# Nanobody design against tubulin-specific chaperone A

Target, tubulin-specific chaperone A: MSAEARQLKIKTGVVKRLAKEITMYQKEAEKQQARIQNLIDTGADEHDVRKQKEVLQESLVMIPDTQRRLQEAFADLEEFTQTVTDLKETPEFEAASAILEEARPQLSAEY

Starting nanobody, numbered sequentially: QVQLVESGGGSVQAGGSLRLSCAASGNASSLKYMGWFRQGPGKEREGVASINREFDVTYYTDSVKGRFTISQDNAKNTIYLQMNSLKPEDTAMYFCAGGSGKNIVSVEESYFSYWGRGTQVTVSS

Predicted complex (target, then binder):
């Protein structure tokens, strides 16, 4: 494996992990909201509801933090693919292209 | 299209309190989160507090934790900033901001697309 193909694999992995982390935080926030609603519906103490909202807050804060890191990693990978066009037919280049396409919608705060 | 209008600014002595309001109009239901930012004399604009409207979850910058409280009245499309124990360092133009899209909470300016014109808060020693 060439040094450039190894760099493609590394940069692809960073983008893939960050994109997955965003999805994980979104799913966790949904679960945490459902738990909070159940506490409210069953008459739980206000203190317990507030504690669970602090956990939810951590998940909601992590989404924009992770999006910022994803934007940087995405730009790094995208720029690198433009410098190694002679690797277009490698599995590493194909994987990089695929993750760039898959992750692009997650770069926007509005999506 | 969303319009944000701040009110409640003014002058107060150190240790005092003020309550800011921000009413959203137009397509206000599209706003998923709202927040307060401020810009002091000769300083860059910085985040103060934000609230996710659906989850009613708040976030504060460290310099205001325990002193400021953000809250909302979604029936009125309005958020508030209760500012207690005010310090001269809190002197700034305070801006209401709103964002749409995913359910998040943030004090990073880039996540906010809608901005009010601001209300001045002046804290004298």
């Amino acid at each position: 494996m060439s040094a450039e193909a190894r760099q493609l694999k590394i940069k692809t992995g960073v983008v893939k992990r960050l994109a997955k982390e965003i999805t994980m935080y979104q799913k966790e926030a949904e679960k945490q909201q459902a738990r909070i609603q159940n506490l409210i519906d069953t008459g739980a103490d206000e203190h317990d509801v507030r504690k669970q909202k602090e956990v939810l807050q951590e998940s909601l804060v992590m989404i924009p933090d992770t999006q910022r890191r994803l934007q940087e990693a995405f730009a790094d990978l995208e720029e690198f693919t433009q410098t190694v066009t002679d690797l277009k037919e490698t599995p590493e280049f194909e994987a990089a292209s695929a993750i760039l396409e898959e992750a692009r919608p997650q770069l926007s705060a509005e999506y | 299209q969303v319009q944000l209008v701040e009110s409640g600014g003014g002058s107060v002595q150190a240790g005092g309190s003020l309550r800011l309001s921000c009413a959203a109009s137009g397509n206000a239901s599209s706003l998923k989160y709202m927040g307060w930012f401020r810009q002091g004399p000769g300083k860059e604009r910085e985040g103060v507090a934000s609230i996710n409207r659906e989850f009613d979850v708040t976030y504060y910058t460290d310099s205001v934790k325990g002193r400021f409280t953000i809250s909302q009245d979604n029936a009125k499309n309005t958020i508030y900033l209760q500012m207690n124990s005010l310090k001269p360092e809190d002197t700034a133009m305070y801006f209401c901001a709103g964002g749409s899209g995913k359910n998040i909470v943030s004090v990073e300016e880039s996540y906010f697309s809608y901005w009010g014109r601001g209300t001045q808060v002046t804290v004298s020693s």

All structures and binding effects described here are computed predictions, with no experimental measurement behind them.

## 1. Binder positions 106 and 108

Evaluating serine 106 to threonine with glutamate 108 to aspartate suggests better binding to the target. Both sit in the binder's CDR3 loop. Glu108 only grazes target Arg68, whereas the shorter Asp108 forms a salt bridge with it. Thr106 makes less contact with target Pro64 than serine does. The charge pair is the likelier source of the gain, though neither mutation is tested alone. Both enter the parent sequence, the best design so far.

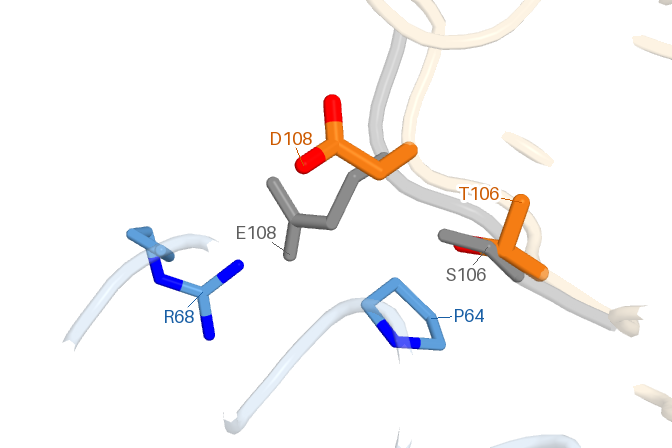
Serine 106 to threonine and glutamate 108 to aspartate, with old side chains in gray, new ones in orange, and target Pro64 and Arg68 in blue. The close-ups each come from a single predicted structure, whose polar contacts are dashed; only those that persist from model to model count as bonds in the text.

## 2. Binder position 52

The asparagine 52 to tyrosine variant's predicted affinity for the target increases. This CDR2 residue keeps its contact with target Leu60 and now also lies against target Gln33 and hydrogen bonds to it, a pairing that suits a ring tipped with a hydroxyl.

Nearby, binder Phe55 trades target Leu56 and Leu60 for Ile36, Gln37 and Ile40, and binder Asp56 loses its salt bridge to target Lys53. The new contacts appear to outweigh the losses, and Tyr52 is carried forward.

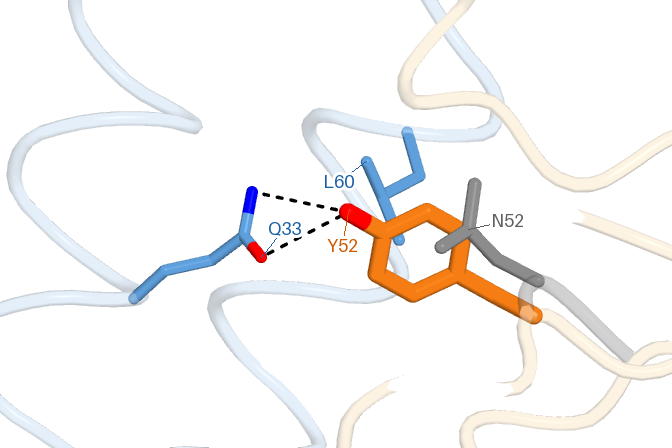
Asparagine 52 to tyrosine, beside target Gln33 and Leu60.

## 3. Binder position 57

If the binder is mutated from valine 57 to alanine, it is expected to bind far less strongly. Val57, in CDR2, rests against Leu56, Gln57 and Leu60 on a target helix. The variant cannot be placed reliably on the target, so its contacts are unknown, but losing two methyl groups plausibly leaves this largely nonpolar patch underfilled. Val57 stays.

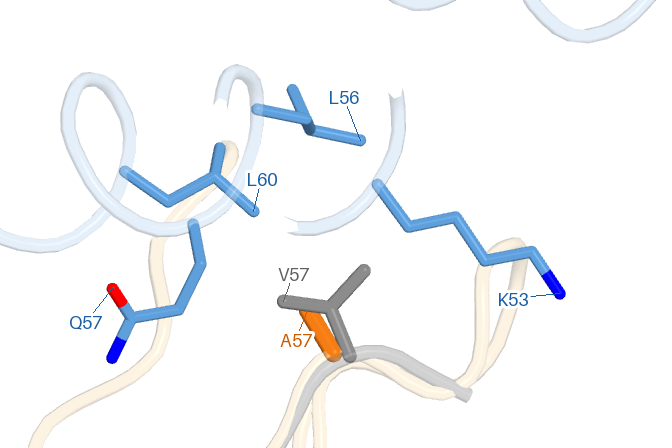
Valine 57 to alanine, overlaid on the parent's pose, with target Lys53, Leu56, Gln57 and Leu60.

## 4. Binder positions 52 and 101

Modeling suggests that, with tyrosine 52 to asparagine and glycine 101 to phenylalanine, the binder loses a great deal of affinity. Asn52 gives up target Gln33, binder Phe55 returns to target Leu56 and Leu60, and the salt bridge from binder Asp56 to target Lys53 reappears. In CDR3, Gly101 hardly reaches target Tyr111, while Phe101 meets target Gln67, Ser108, Ala109 and Tyr111.

Undoing trial 2 probably explains part of the loss. The effect of Phe101 alone is unknown, but its added contacts do not rescue the pair. Neither mutation is kept.

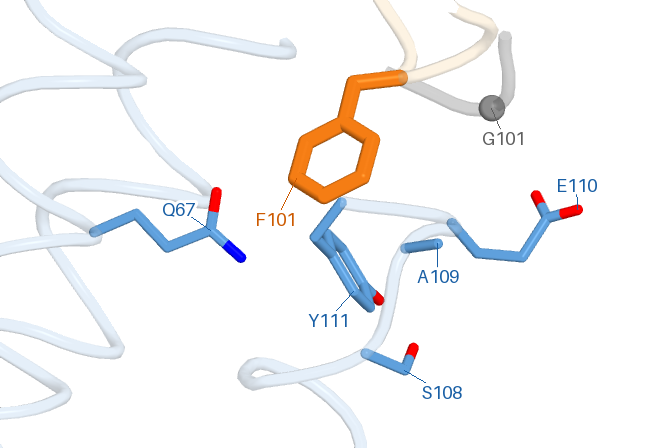
Glycine 101 to phenylalanine, with the old binder overlaid on the new pose, near target Gln67 and Ser108 through Tyr111.

## 5. Binder position 102

On this prediction, lysine 102 to glycine would leave binding about the same. Lys102 hydrogen bonds to the backbone of target Ser108 and lies against target Ala109 and Tyr111. Glycine holds no lasting contact, while binder Tyr111 gains a hydrogen bond to the backbone of target Pro64. Either that bond compensates, or the lysine's contacts with the target's tail are worth little. The parent sequence keeps Lys102.

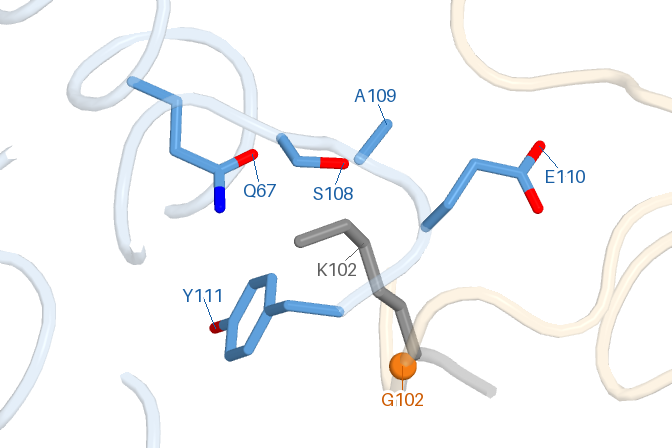
Lysine 102 to glycine, with target Gln67 and Ser108 through Tyr111.

## 6. Binder positions 59 and 105

Under tyrosine 59 to phenylalanine and valine 105 to leucine, predicted binding is better. Binder position 59 touches target Val61 with or without its hydroxyl. Val105 contacts target Leu60 and shares a backbone hydrogen bond with it; Leu105 lacks that bond but spans both Leu60 and Val61.

Elsewhere in CDR3, Lys102 leaves target Ala109 and bonds through its backbone to target Gln26, while Asn103 gains a hydrogen bond to Gln26 and contact with target Ala29. Fuller nonpolar coverage and these new bonds may both help, though the two mutations cannot be separated. Both join the parent sequence.

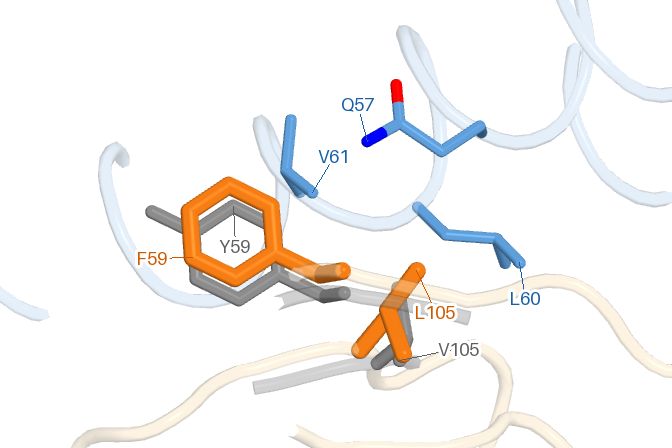
Tyrosine 59 to phenylalanine and valine 105 to leucine, with target Gln57, Leu60 and Val61.

## 7. Binder position 102

Evaluating lysine 102 to tryptophan suggests much poorer binding. The parent's Lys102 bonds to target Gln26 through its backbone, and the variant has no dependable bound arrangement to compare. Since glycine is tolerated in trial 5, albeit in an earlier parent sequence, the bulky ring is a likelier cause than the missing charge. The mutation is dropped.

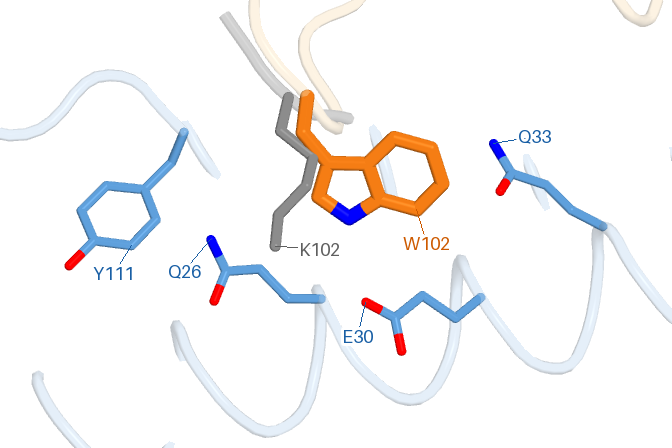
Lysine 102 to tryptophan, with target Gln26, Glu30, Gln33 and Tyr111.

## 8. Binder positions 59 and 111

With phenylalanine 59 to leucine and tyrosine 111 to arginine, the variant's computed affinity is roughly maintained. Leu59 still meets target Val61. In CDR3, Arg111 preserves the tyrosine's contacts with target Pro64 and Gln67, including the hydrogen bond to Gln67, but loses target Ala109 and the bond to the Pro64 backbone. Binder Leu105 also slips off target Val61. Arginine's long stem and polar tip seem to cover much of the tyrosine's role. The parent sequence is unchanged.

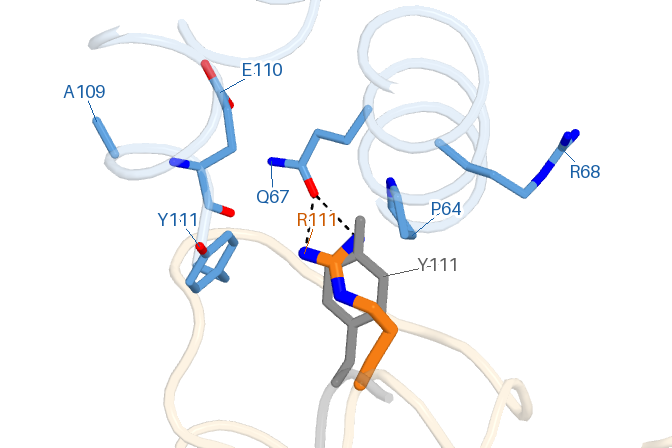
Binder tyrosine 111 to arginine, with target Pro64, Gln67, Arg68 and Ala109.

## 9. Binder positions 57 and 104

If the binder takes valine 57 to aspartate and isoleucine 104 to lysine, it is predicted to bind far less strongly. In the parent, Val57 covers target Leu56, Gln57 and Leu60, and Ile104 in CDR3 sits against target Pro64. No trustworthy complex emerges for the variant. Both mutations put a charge where a hydrocarbon meets the target, so the cost of stripping away water could make either harmful. Neither is kept.

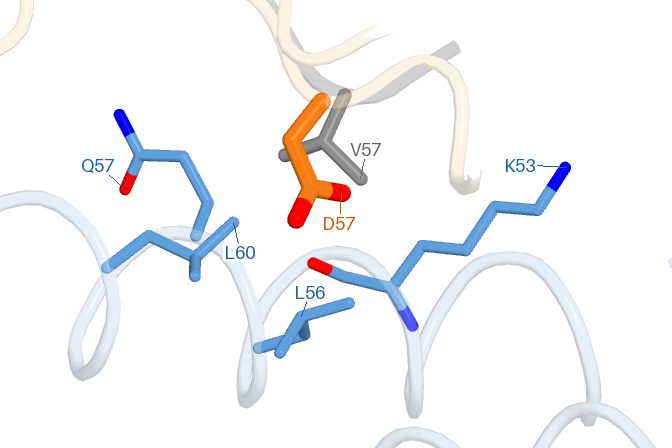
Valine 57 to aspartate, overlaid on the parent's pose, with target Lys53, Leu56, Gln57 and Leu60.

## 10. Binder positions 102 and 103

Modeling suggests that, upon mutating lysine 102 to phenylalanine and asparagine 103 to isoleucine, the binder loses much of its affinity. The variant's placement is uncertain, so any explanation rests on the parent. There, binder Asn103 hydrogen bonds to target Gln26, Glu30 and Gln33, which an isoleucine side chain cannot do. Phe102 also brings a ring to the position where tryptophan fares badly. Either could account for the loss, and both are discarded.

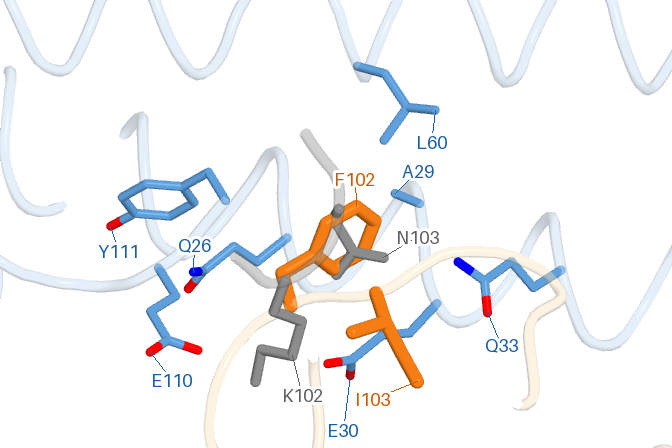
Lysine 102 to phenylalanine and asparagine 103 to isoleucine, with target Gln26, Ala29, Glu30 and Gln33.

## 11. Binder positions 54 and 57

On this prediction, glutamate 54 to lysine with valine 57 to tyrosine would make binding far weaker. Binder Glu54 only brushes target Gln33, while Val57 lies against the target helix bearing Leu56 and Leu60. The variant finds no convincing position on the target. Tyrosine may be too large for the valine's site, although the charge reversal in the same loop could also contribute. The parent sequence stands.

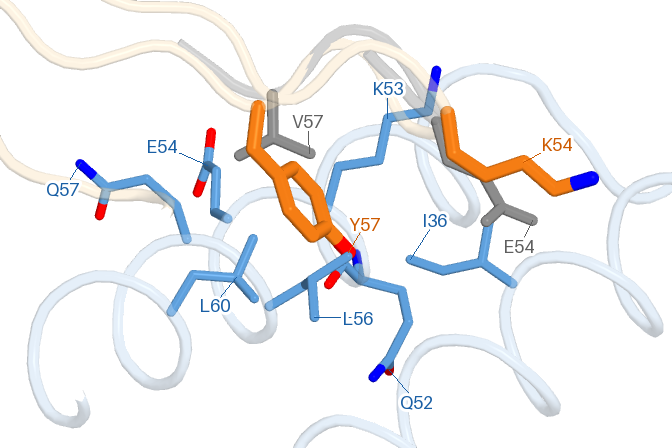
Glutamate 54 to lysine and valine 57 to tyrosine, overlaid on the parent's pose, with target Ile36, Lys53, Leu56, Gln57 and Leu60.

## 12. Binder positions 106 and 111

Under threonine 106 to asparagine and tyrosine 111 to threonine, modeled binding is much worse. Asn106 maintains contact with target Pro64. Thr111, however, scarcely reaches that proline and loses the tyrosine's hydrogen bonds and its contacts with target Gln67 and Ala109. Binder Asn103 also loses its bond to target Glu30, and binder Leu105 leaves target Val61.

Given the tolerance for arginine in trial 8, threonine may be too short for binder position 111, but Asn106 could share the blame. Neither is carried forward.

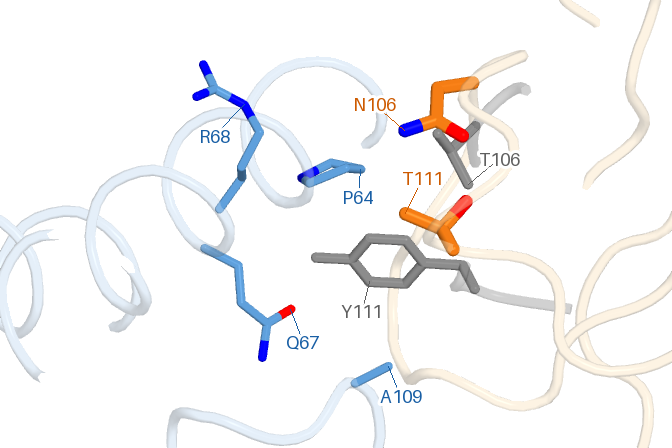
Binder threonine 106 to asparagine and tyrosine 111 to threonine, with target Pro64, Gln67, Arg68 and Ala109.

## 13. Binder position 55

Evaluating phenylalanine 55 to leucine suggests poorer binding. Leucine retains target Gln33 and Ile36 and the backbone hydrogen bond to target Lys53, but no longer reaches Gln37 or Ile40. Binder Lys102 and Asn103 lose their bonds to target Gln26, and Asn103 its bond to target Glu30. New contacts from binder Val57, Thr58 and Ile104 apparently do not compensate. The ring's reach along the helix seems to matter, and Phe55 stays.

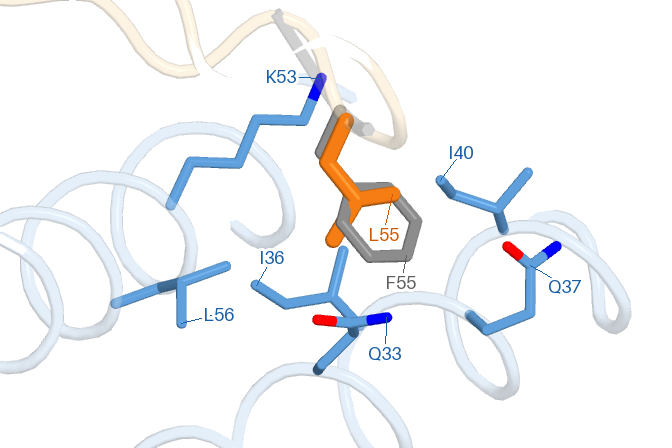
Phenylalanine 55 to leucine, with target Gln33, Ile36, Gln37, Ile40 and Lys53.

## 14. Binder position 59

The phenylalanine 59 to leucine variant's predicted affinity is essentially maintained. Both side chains rest on target Val61. This isolates one mutation from trial 8 and suggests that a nonpolar contact is sufficient here, with no need for a ring. The parent sequence retains Phe59.

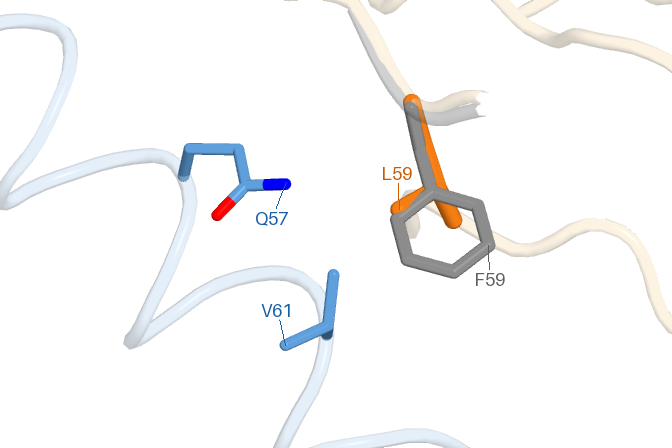
Phenylalanine 59 to leucine, with target Gln57 and Val61.

## 15. Binder positions 102 and 106

If the binder takes lysine 102 to tyrosine and threonine 106 to serine, it is expected to bind much less strongly. The parent's residues contact target Gln26 and Pro64, respectively, but the variant's complex is too uncertain to interpret. Ser106 is compatible with Pro64 in the starting design, whereas every variant with an aromatic residue at 102 fares badly. Tyr102 is therefore the stronger suspect, though it is not tested alone. Neither is kept.

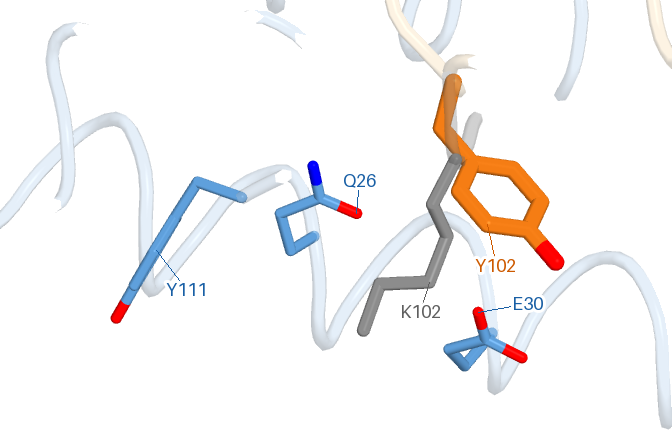
Lysine 102 to tyrosine, overlaid on the parent's pose, with target Gln26, Glu30 and Tyr111.

## 16. Binder positions 52 and 103

Modeling suggests that, with tyrosine 52 to leucine and asparagine 103 to glycine, the binder's affinity falls sharply. Leu52 loses target Gln33 and only skims target Leu56 and Leu60. Gly103 gives up the hydrogen bonds to target Gln26, Glu30 and Gln33. Binder Lys102 also releases Gln26, while binder Val57 and Leu105 exchange target Leu60 and Val61 for Lys53 and Gln57. Both mutations remove polar links to the same helix, which plausibly explains the loss without showing which matters more. Both are dropped.

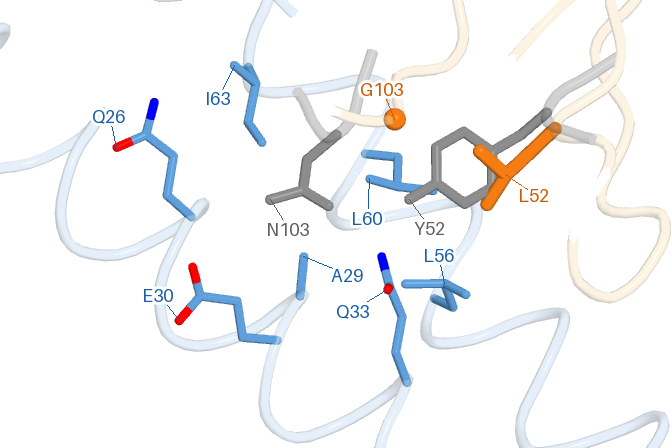
Tyrosine 52 to leucine and asparagine 103 to glycine, with target Gln26, Glu30, Gln33, Leu56 and Leu60.

## 17. Binder position 55

On this prediction, phenylalanine 55 to tyrosine would make little difference to binding. Tyrosine preserves the ring's contacts with target Gln33, Ile36, Gln37 and Ile40 and the backbone bond to target Lys53. An added hydrogen bond to Gln37 brings no clear benefit, perhaps because it merely replaces bonds to water. The parent sequence keeps Phe55.

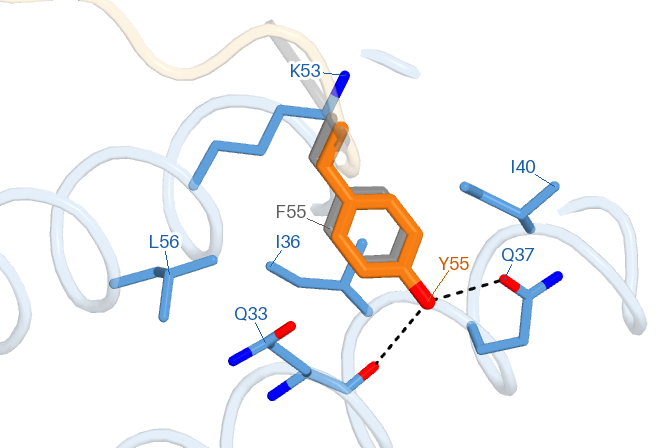
Phenylalanine 55 to tyrosine, with target Gln33, Ile36, Gln37, Ile40 and Lys53.

## Final design and target preferences

The best design overall comes from trial 6: QVQLVESGGGSVQAGGSLRLSCAASGNASSLKYMGWFRQGPGKEREGVASIYREFDVTFYTDSVKGRFTISQDNAKNTIYLQMNSLKPEDTAMYFCAGGSGKNILTVDESYFSYWGRGTQVTVSS

It differs from the start by Tyr52, Phe59, Leu105, Thr106 and Asp108. Its predicted binding is far better, and its interface is modeled with moderate confidence.

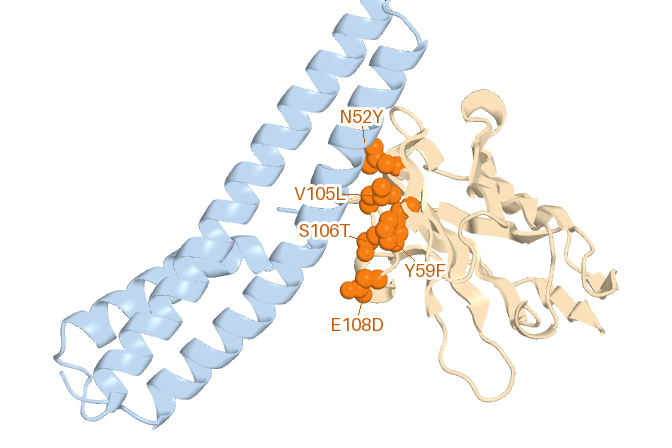
The final complex, with the target in pale blue, the binder in pale orange, and side chains that differ from the start as orange spheres.

In CDR2, the predictions favor tyrosine at 52 to span target Gln33 and Leu60, an aromatic ring at 55 to reach target Ile36 through Ile40, and a compact, nonpolar valine at 57 against target Leu56 and Leu60. At binder position 59, either phenylalanine or leucine serves to cover target Val61.

In CDR3, they favor asparagine at 103 for target Gln26, Glu30 and Gln33, nonpolar residues at 104 and 105 for target Pro64, Leu60 and Val61, and a long, hydrogen-bonding side chain at 111 for target Gln67. These preferences rest on paired mutations and are less certain. Thr106 and Asp108 are favored together, although the salt bridge to target Arg68 is not among the final design's contacts.

The predictions argue against shrinking binder Val57 or Phe55 and against aromatic bulk at 102. On the evidence of paired mutations, they also discourage a charge at 57 or 104, a large ring at 57, a short residue at 111, and removing the hydrogen-bonding groups at 52 and 103.